An antibody Fv against a YHS domain-containing protein

The surface that this antibody Fv covers on its target, a YHS domain-containing protein, is made of two helical stretches, the loop between them and part of a neighbouring strand. It places leucine, isoleucine and proline side chains among charged ones, many of them arginines. All structures and outcomes described here come from computation, not experiment.

Target sequence: MAEPEFDGKCAFALSLGPASKAPAGKPQHSLEIDGKTYYFFGAVPKLLFRLIPGSRERADRRWAAR

Starting antibody sequence: VH: EVQLVQSGAEVKKPGESLKISCQAFGYTFTEYWMEWIRQMPGQGLEWIGLIIPSESETNYNENFKGQATLSADKSSSTAYLQWSSLKASDTAMYFCARDSGRYGTRDNIEYWGQGTMVTVSS VL: DVVMTQTPLSLPVTPGEPASISCTSGQSLVYGFDDTYLHWYLQKPGQSPKLLIYKVSNRASGVPDRFSGSGSGTDFTLKISRVEAEDVGVYFCSQNEGTSATFGQGTKLEIK

Residues are numbered sequentially along each chain, not by an antibody convention. At the start, heavy-chain W33, L50, I52 and N59 gather around target R50 and L51, while heavy-chain E55 forms salt bridges with target K46 and R50. Heavy-chain Y103 and R106 hydrogen-bond to target R50 through their backbones. Light-chain T99 lies against target L51 and I52, light-chain Y37 covers target P53 and G54, and light-chain D34 pairs with target R61. Each trial makes one or more swaps in the parent sequence, meaning the best design so far, and is compared with it.

The first trial makes the swap Y31D in the first light-chain binding loop, and the sequence containing it is predicted to bind about as tightly as before. Neither tyrosine nor aspartate keeps a steady contact with the target, so in this setting the new charge appears to have no partner. The swap is not kept.

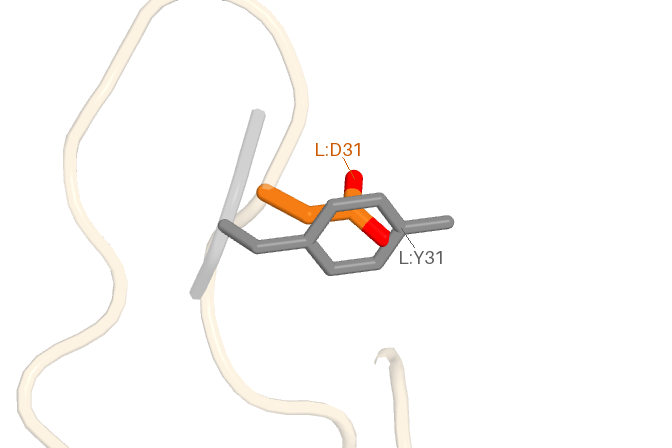
The site of light-chain Y31D, with the old side chain gray and the new one orange; target residues, blue in these close-ups, are too distant to appear. Dashes in these pictures mark polar contacts in a single prediction; a bond that most other predictions lack is treated as absent in the text.

Carrying heavy-chain T105R + D107F and light-chain E97N + G98S, the binder is predicted to interact more weakly than the parent sequence. The original residues, in the third binding loop of each chain, only graze the target between R50 and P53. The variant cannot be placed reliably on the target, so its contacts offer no explanation, and the parent sequence stands.

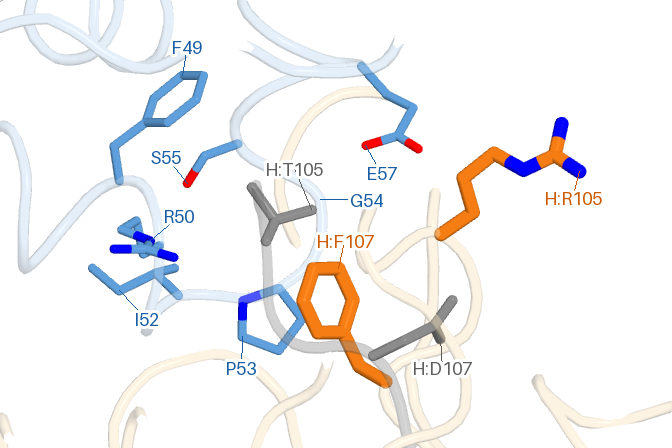
Heavy-chain T105R + D107F, superimposed on the parent pose, near target R50, I52 and P53.

For light-chain F33Q + D34Q + E97Y + T99R, the computed effect on binding is negative. In the parent sequence, light-chain F33 and E97 touch the target lightly, whereas D34 makes the salt bridge to target R61 and T99 rests against target L51 and I52. No dependable pose emerges for the variant. Losing an ion pair and bringing arginine against hydrocarbon are both plausible costs, but the trial cannot separate them. The swaps are dropped.

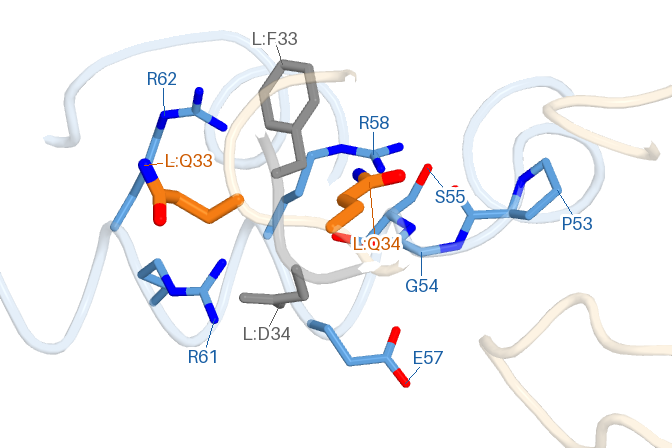
Light-chain F33Q + D34Q, overlaid on the parent pose, with target E57, R58, R61 and R62.

The sequence containing heavy-chain L50G + I52R + R106K and light-chain T99H is expected to bind more loosely. Every replaced residue contacts target R50 or L51, and the variant's position on the target is uncertain. Glycine removes a side chain that covers target L51, and the new arginine could put like charge beside target R50. Either might contribute, and the parent sequence is retained.

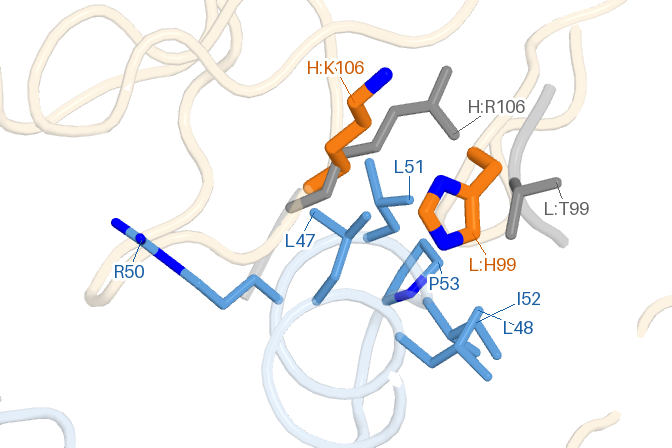
Light-chain T99H and heavy-chain R106K, placed in the parent pose, beside target R50, L51 and I52.

With heavy-chain S54D, the binder forms a far stronger predicted interaction than the parent sequence does. The serine, in the second heavy-chain binding loop, scarcely reaches target R50, but the aspartate forms a salt bridge with it. Heavy-chain W33 also gains a hydrogen bond to the backbone of that arginine. A carboxylate complements a guanidinium group in both charge and hydrogen bonding, which probably accounts for much of the gain. This variant becomes the parent sequence.

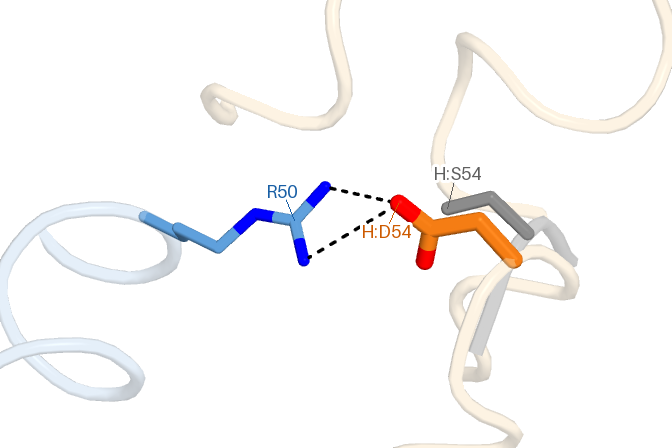
Heavy-chain S54D beside target R50.

Heavy-chain W33V, in that chain's first binding loop, has a positive computed effect on binding. The tryptophan lies against target L47, R50 and L51 and bonds to the backbone of R50, whereas valine makes no lasting contact. Elsewhere, heavy-chain R102 gains a salt bridge with target D34, and heavy-chain T105 settles against target R50. Removing the bulky ring may let the third heavy-chain loop fit more closely, suggesting that a residue with extensive contacts can still be worth replacing. The swap is carried forward.

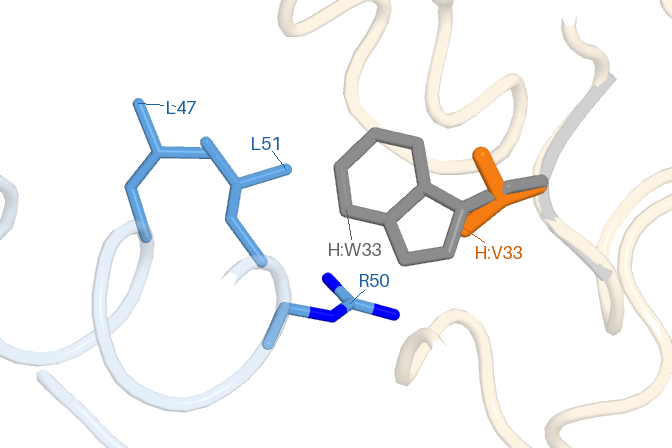
Heavy-chain W33V with target L47, R50 and L51.

The sequence containing heavy-chain N108E binds with essentially unchanged tightness in the model. This position in the third binding loop has no sustained contact as either asparagine or glutamate, so the added charge seems to go unused. The parent sequence keeps its asparagine.

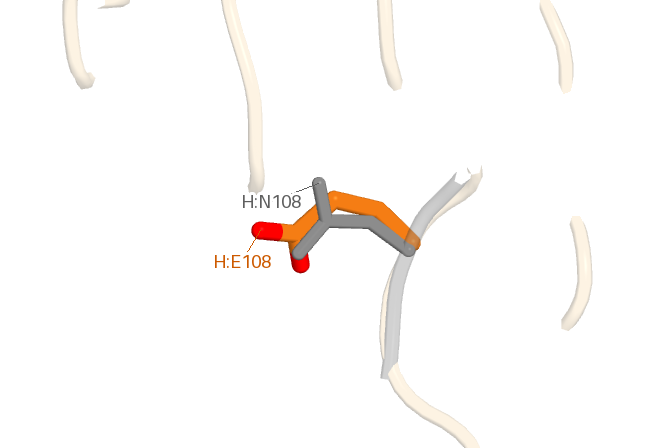
Heavy-chain N108E, with no target residue near enough to draw.

Carrying light-chain Y31D + G32D + D35N + E97K, the binder is predicted to engage the target more strongly than the parent sequence. Three previously idle positions in the first light-chain loop now reach the target: D31 lies along target R58 and forms a salt bridge with it, D32 pairs with target R62, and N35 hydrogen-bonds to target E57. Light-chain K97, like the glutamate before it, only brushes target I52 and P53.

The neighbours adjust as well. Light-chain F33 gains packing against target R58 and R62, and light-chain Y37 gains a hydrogen bond to target R58, while light-chain D34 loses its contact with target R58 and its salt bridge to target R61. An acidic loop facing an arginine-rich helix is a likely reason for the gain, although no single swap can be credited, and Y31D alone made little difference in the starting design. All four swaps enter the parent sequence.

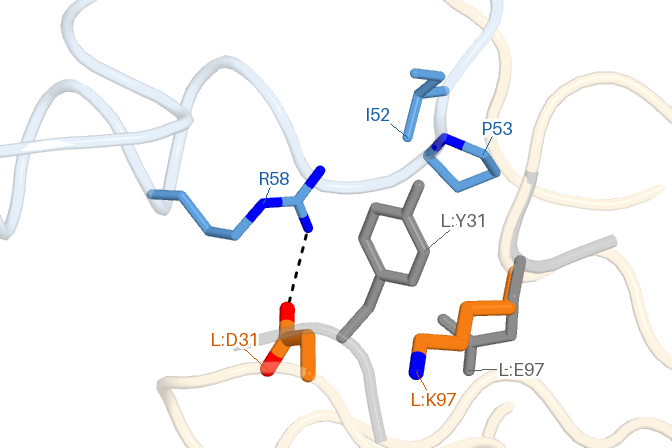
Light-chain Y31D + E97K with target I52, P53 and R58.

Against this parent sequence, heavy-chain Y103R + G104Q + T105W with light-chain G98W is computed to be negative for binding. The new contacts look attractive. Heavy-chain R103 replaces a hydrogen bond to target D34 with a salt bridge, heavy-chain Q104 bonds to target R50, and heavy-chain W105 spreads over a patch including target L31, I33 and F49. Light-chain W98 meets target I52. However, heavy-chain D54 loses its salt bridge to target R50, and light-chain T99 loses its packing against target L51. These losses may outweigh the gains, even though heavy-chain E55 now pairs with target R50. None of the swaps is kept.

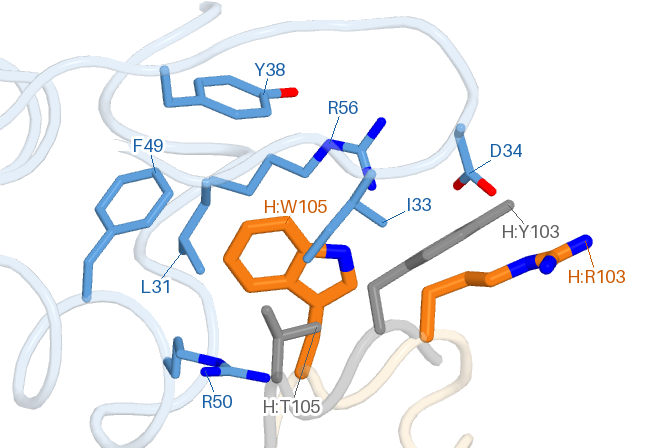
Heavy-chain Y103R + T105W among target L31, I33, D34, F49 and R50.

The sequence containing heavy-chain I52R + R106Y and light-chain F33L + N35Q is predicted to bind far more loosely. The antibody adopts a different pose. The two heavy-chain positions leave target R50 and L51 for the region of target P18, K21 and P23, and light-chain position 35 exchanges target E57 for the backbone of target L16. Light-chain L33 still touches the same arginines as the phenylalanine did. Disruption around target R50 is a reasonable suspect, and the parent sequence stays.

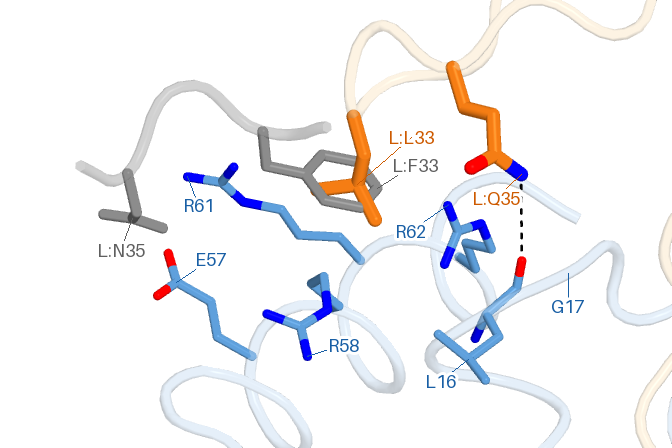
Light-chain F33L + N35Q with target L16, E57, R58, R61 and R62.

With light-chain D32S, the modelled interaction roughly matches that of the parent sequence. The salt bridge to target R62 becomes a hydrogen bond to the same residue, suggesting that a small neutral polar partner is enough here. The aspartate is retained.

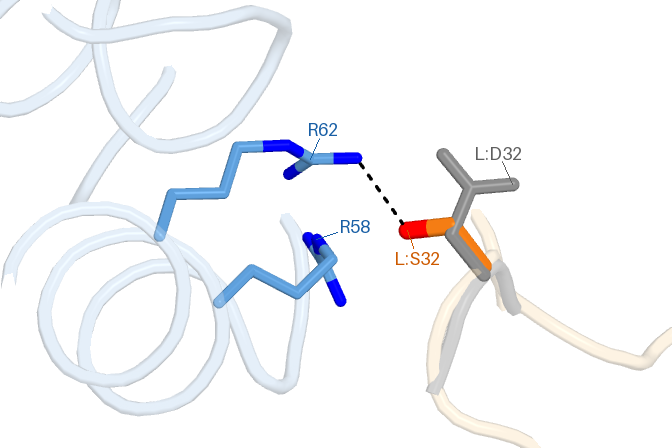
Light-chain D32S near target R58 and R62.

Light-chain G98W on its own leaves computed binding about level. Glycine skims target L51, I52 and P53, while tryptophan packs against target I52. There seems to be room for a large ring but no net reward for it, and the swap is not adopted.

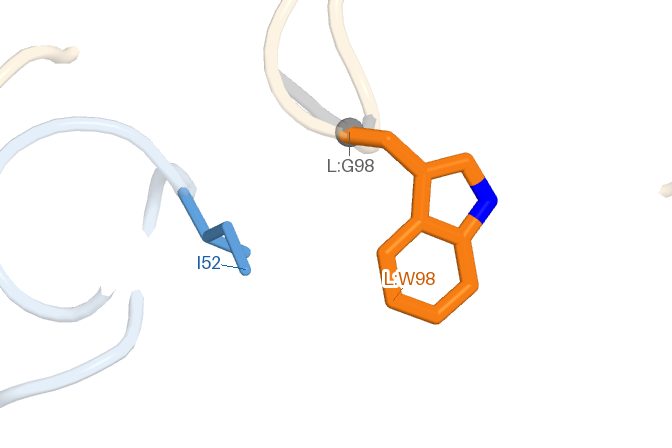
Light-chain G98W beside target I52.

The sequence containing light-chain N96S is expected to bind about as tightly as the parent sequence. Both side chains, in the third light-chain loop, make only slight contact with target P53. Heavy-chain R106 gains a hydrogen bond to the backbone of target L51 without evident benefit, and the parent sequence is unchanged.

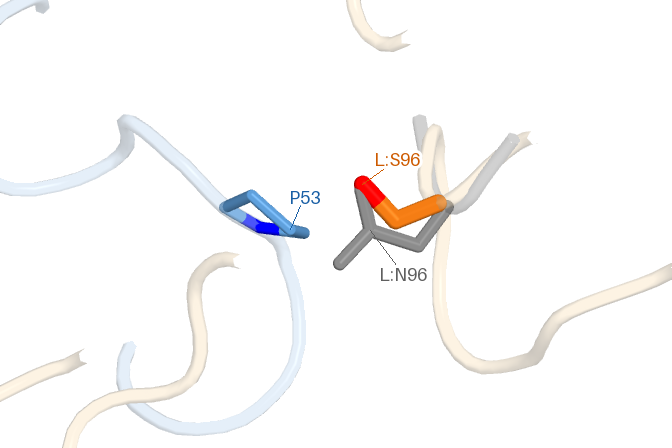
Light-chain N96S near target P53.

Carrying only heavy-chain Y103R, the binder has a predicted interaction comparable to that of the parent sequence. Arginine preserves the packing against target I33 and the backbone hydrogen bond to target R50. It trades contact with target D34 for target L31 and the backbone of target E32, and brings positive charge close to target R50. These effects may cancel, and tyrosine stays. Since neither this swap nor light-chain G98W is costly alone, the ninth trial's loss probably involves heavy-chain G104Q, T105W or the combination.

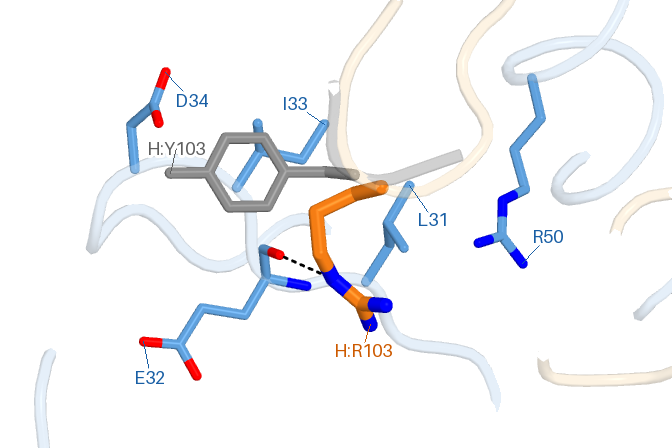
Heavy-chain Y103R with target L31, E32, I33, D34 and R50.

For heavy-chain E57A + D107N with light-chain D32S + T36S, the computed outcome is essentially flat. Alanine gives up most of the glutamate's contact with target L47, heavy-chain position 107 stays at the fringe of target P53, and light-chain position 36 still has no regular partner. Light-chain S32 again hydrogen-bonds to target R62, and heavy-chain E55 gains a salt bridge to target R50. The set appears tolerated but is not carried forward.

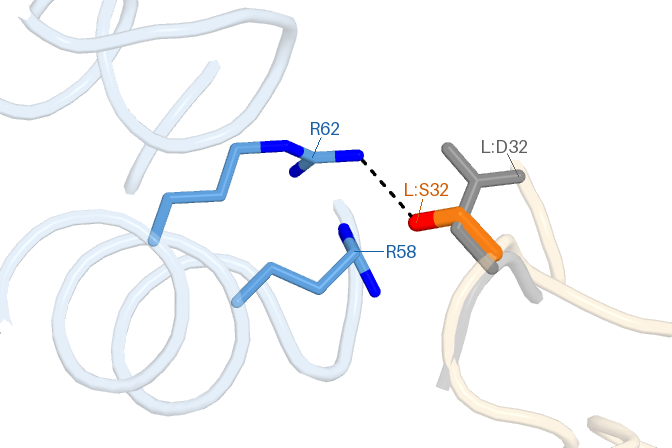
Light-chain D32S in the combined variant, with target R58 and R62.

The sequence containing light-chain N96G is predicted to bind with little change in tightness. Glycine, like asparagine and serine, has only marginal contact with target P53, so this side chain seems to matter little for recognition. The parent sequence remains as it is.

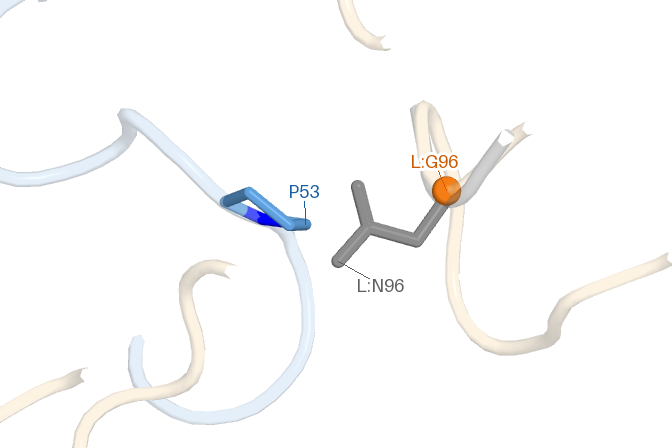
Light-chain N96G near target P53.

With light-chain Y37N, the predicted interaction is far weaker than that of the parent sequence. The tyrosine lies against target P53 and hydrogen-bonds to target R58, and with asparagine in its place no reliable pose is found. Aromatic rings pair well with proline, and the shorter amide probably can neither cover that surface nor reach the arginine. Because this swap stands alone, the loss can be assigned to this position, and the tyrosine is kept.

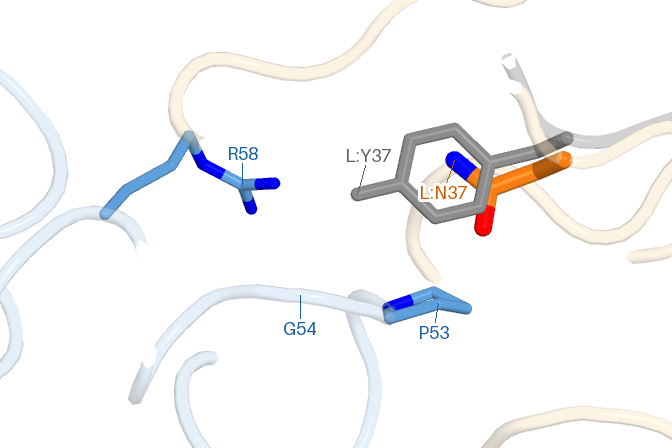
Light-chain Y37N, superimposed on the parent pose, with target P53, G54 and R58.

Heavy-chain L50R + D107R with light-chain D31E + G98F is computed to be strongly negative for binding. In the parent sequence, heavy-chain L50 covers target L51, light-chain D31 pairs with target R58, and the other two positions lightly touch the target around P53. The variant has no trustworthy placement. Extra arginines near a hydrophobic patch with basic surroundings may be to blame, although the individual effects are unresolved. The swaps are discarded.

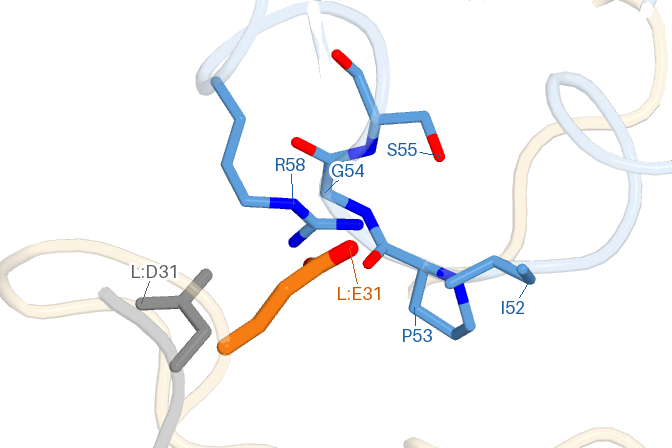
Light-chain D31E, overlaid on the parent pose, with target P53, G54 and R58.

The best design overall carries heavy-chain W33V + S54D and light-chain Y31D + G32D + D35N + E97K. It is predicted to bind far better than the starting antibody, and its interface is modelled with confidence.

Final antibody sequence: VH: EVQLVQSGAEVKKPGESLKISCQAFGYTFTEYVMEWIRQMPGQGLEWIGLIIPDESETNYNENFKGQATLSADKSSSTAYLQWSSLKASDTAMYFCARDSGRYGTRDNIEYWGQGTMVTVSS VL: DVVMTQTPLSLPVTPGEPASISCTSGQSLVDDFDNTYLHWYLQKPGQSPKLLIYKVSNRASGVPDRFSGSGSGTDFTLKISRVEAEDVGVYFCSQNKGTSATFGQGTKLEIK

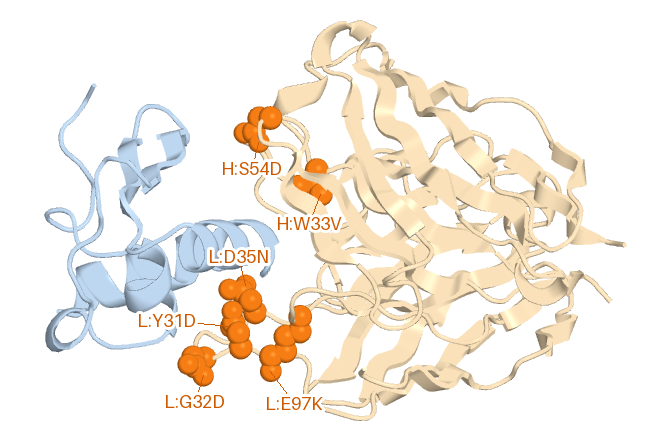
The whole final complex, with the target pale blue, the binder pale orange and side chains that differ from the start as orange spheres.

The predictions favor a binder that covers target L51, I52 and P53 with uncharged side chains and offers acidic or polar partners to the arginines on either side. Target R50 is central. It takes a salt bridge from aspartate at heavy-chain 54, packing from heavy-chain I52 and T105, and hydrogen bonds from the backbone of the third heavy-chain loop. Heavy-chain L50, N59 and R106 and light-chain T99 surround target L51, while valine is preferred to tryptophan at heavy-chain 33. On the other side, the predictions favor tyrosine at light-chain 37, spanning target P53 and R58, supported by light-chain D31, F33 and N35 and by either aspartate or serine at light-chain 32.

The predictions argue against trading that tyrosine for a short amide, and against adding bulk at the expense of the salt bridge from heavy-chain D54. Basic side chains at heavy-chain 50 or 52 or light-chain 99 also look unwise, though they are seen only alongside other swaps. Added negative charge accompanies better predicted binding where it reaches a target arginine, and makes little difference where it has no partner.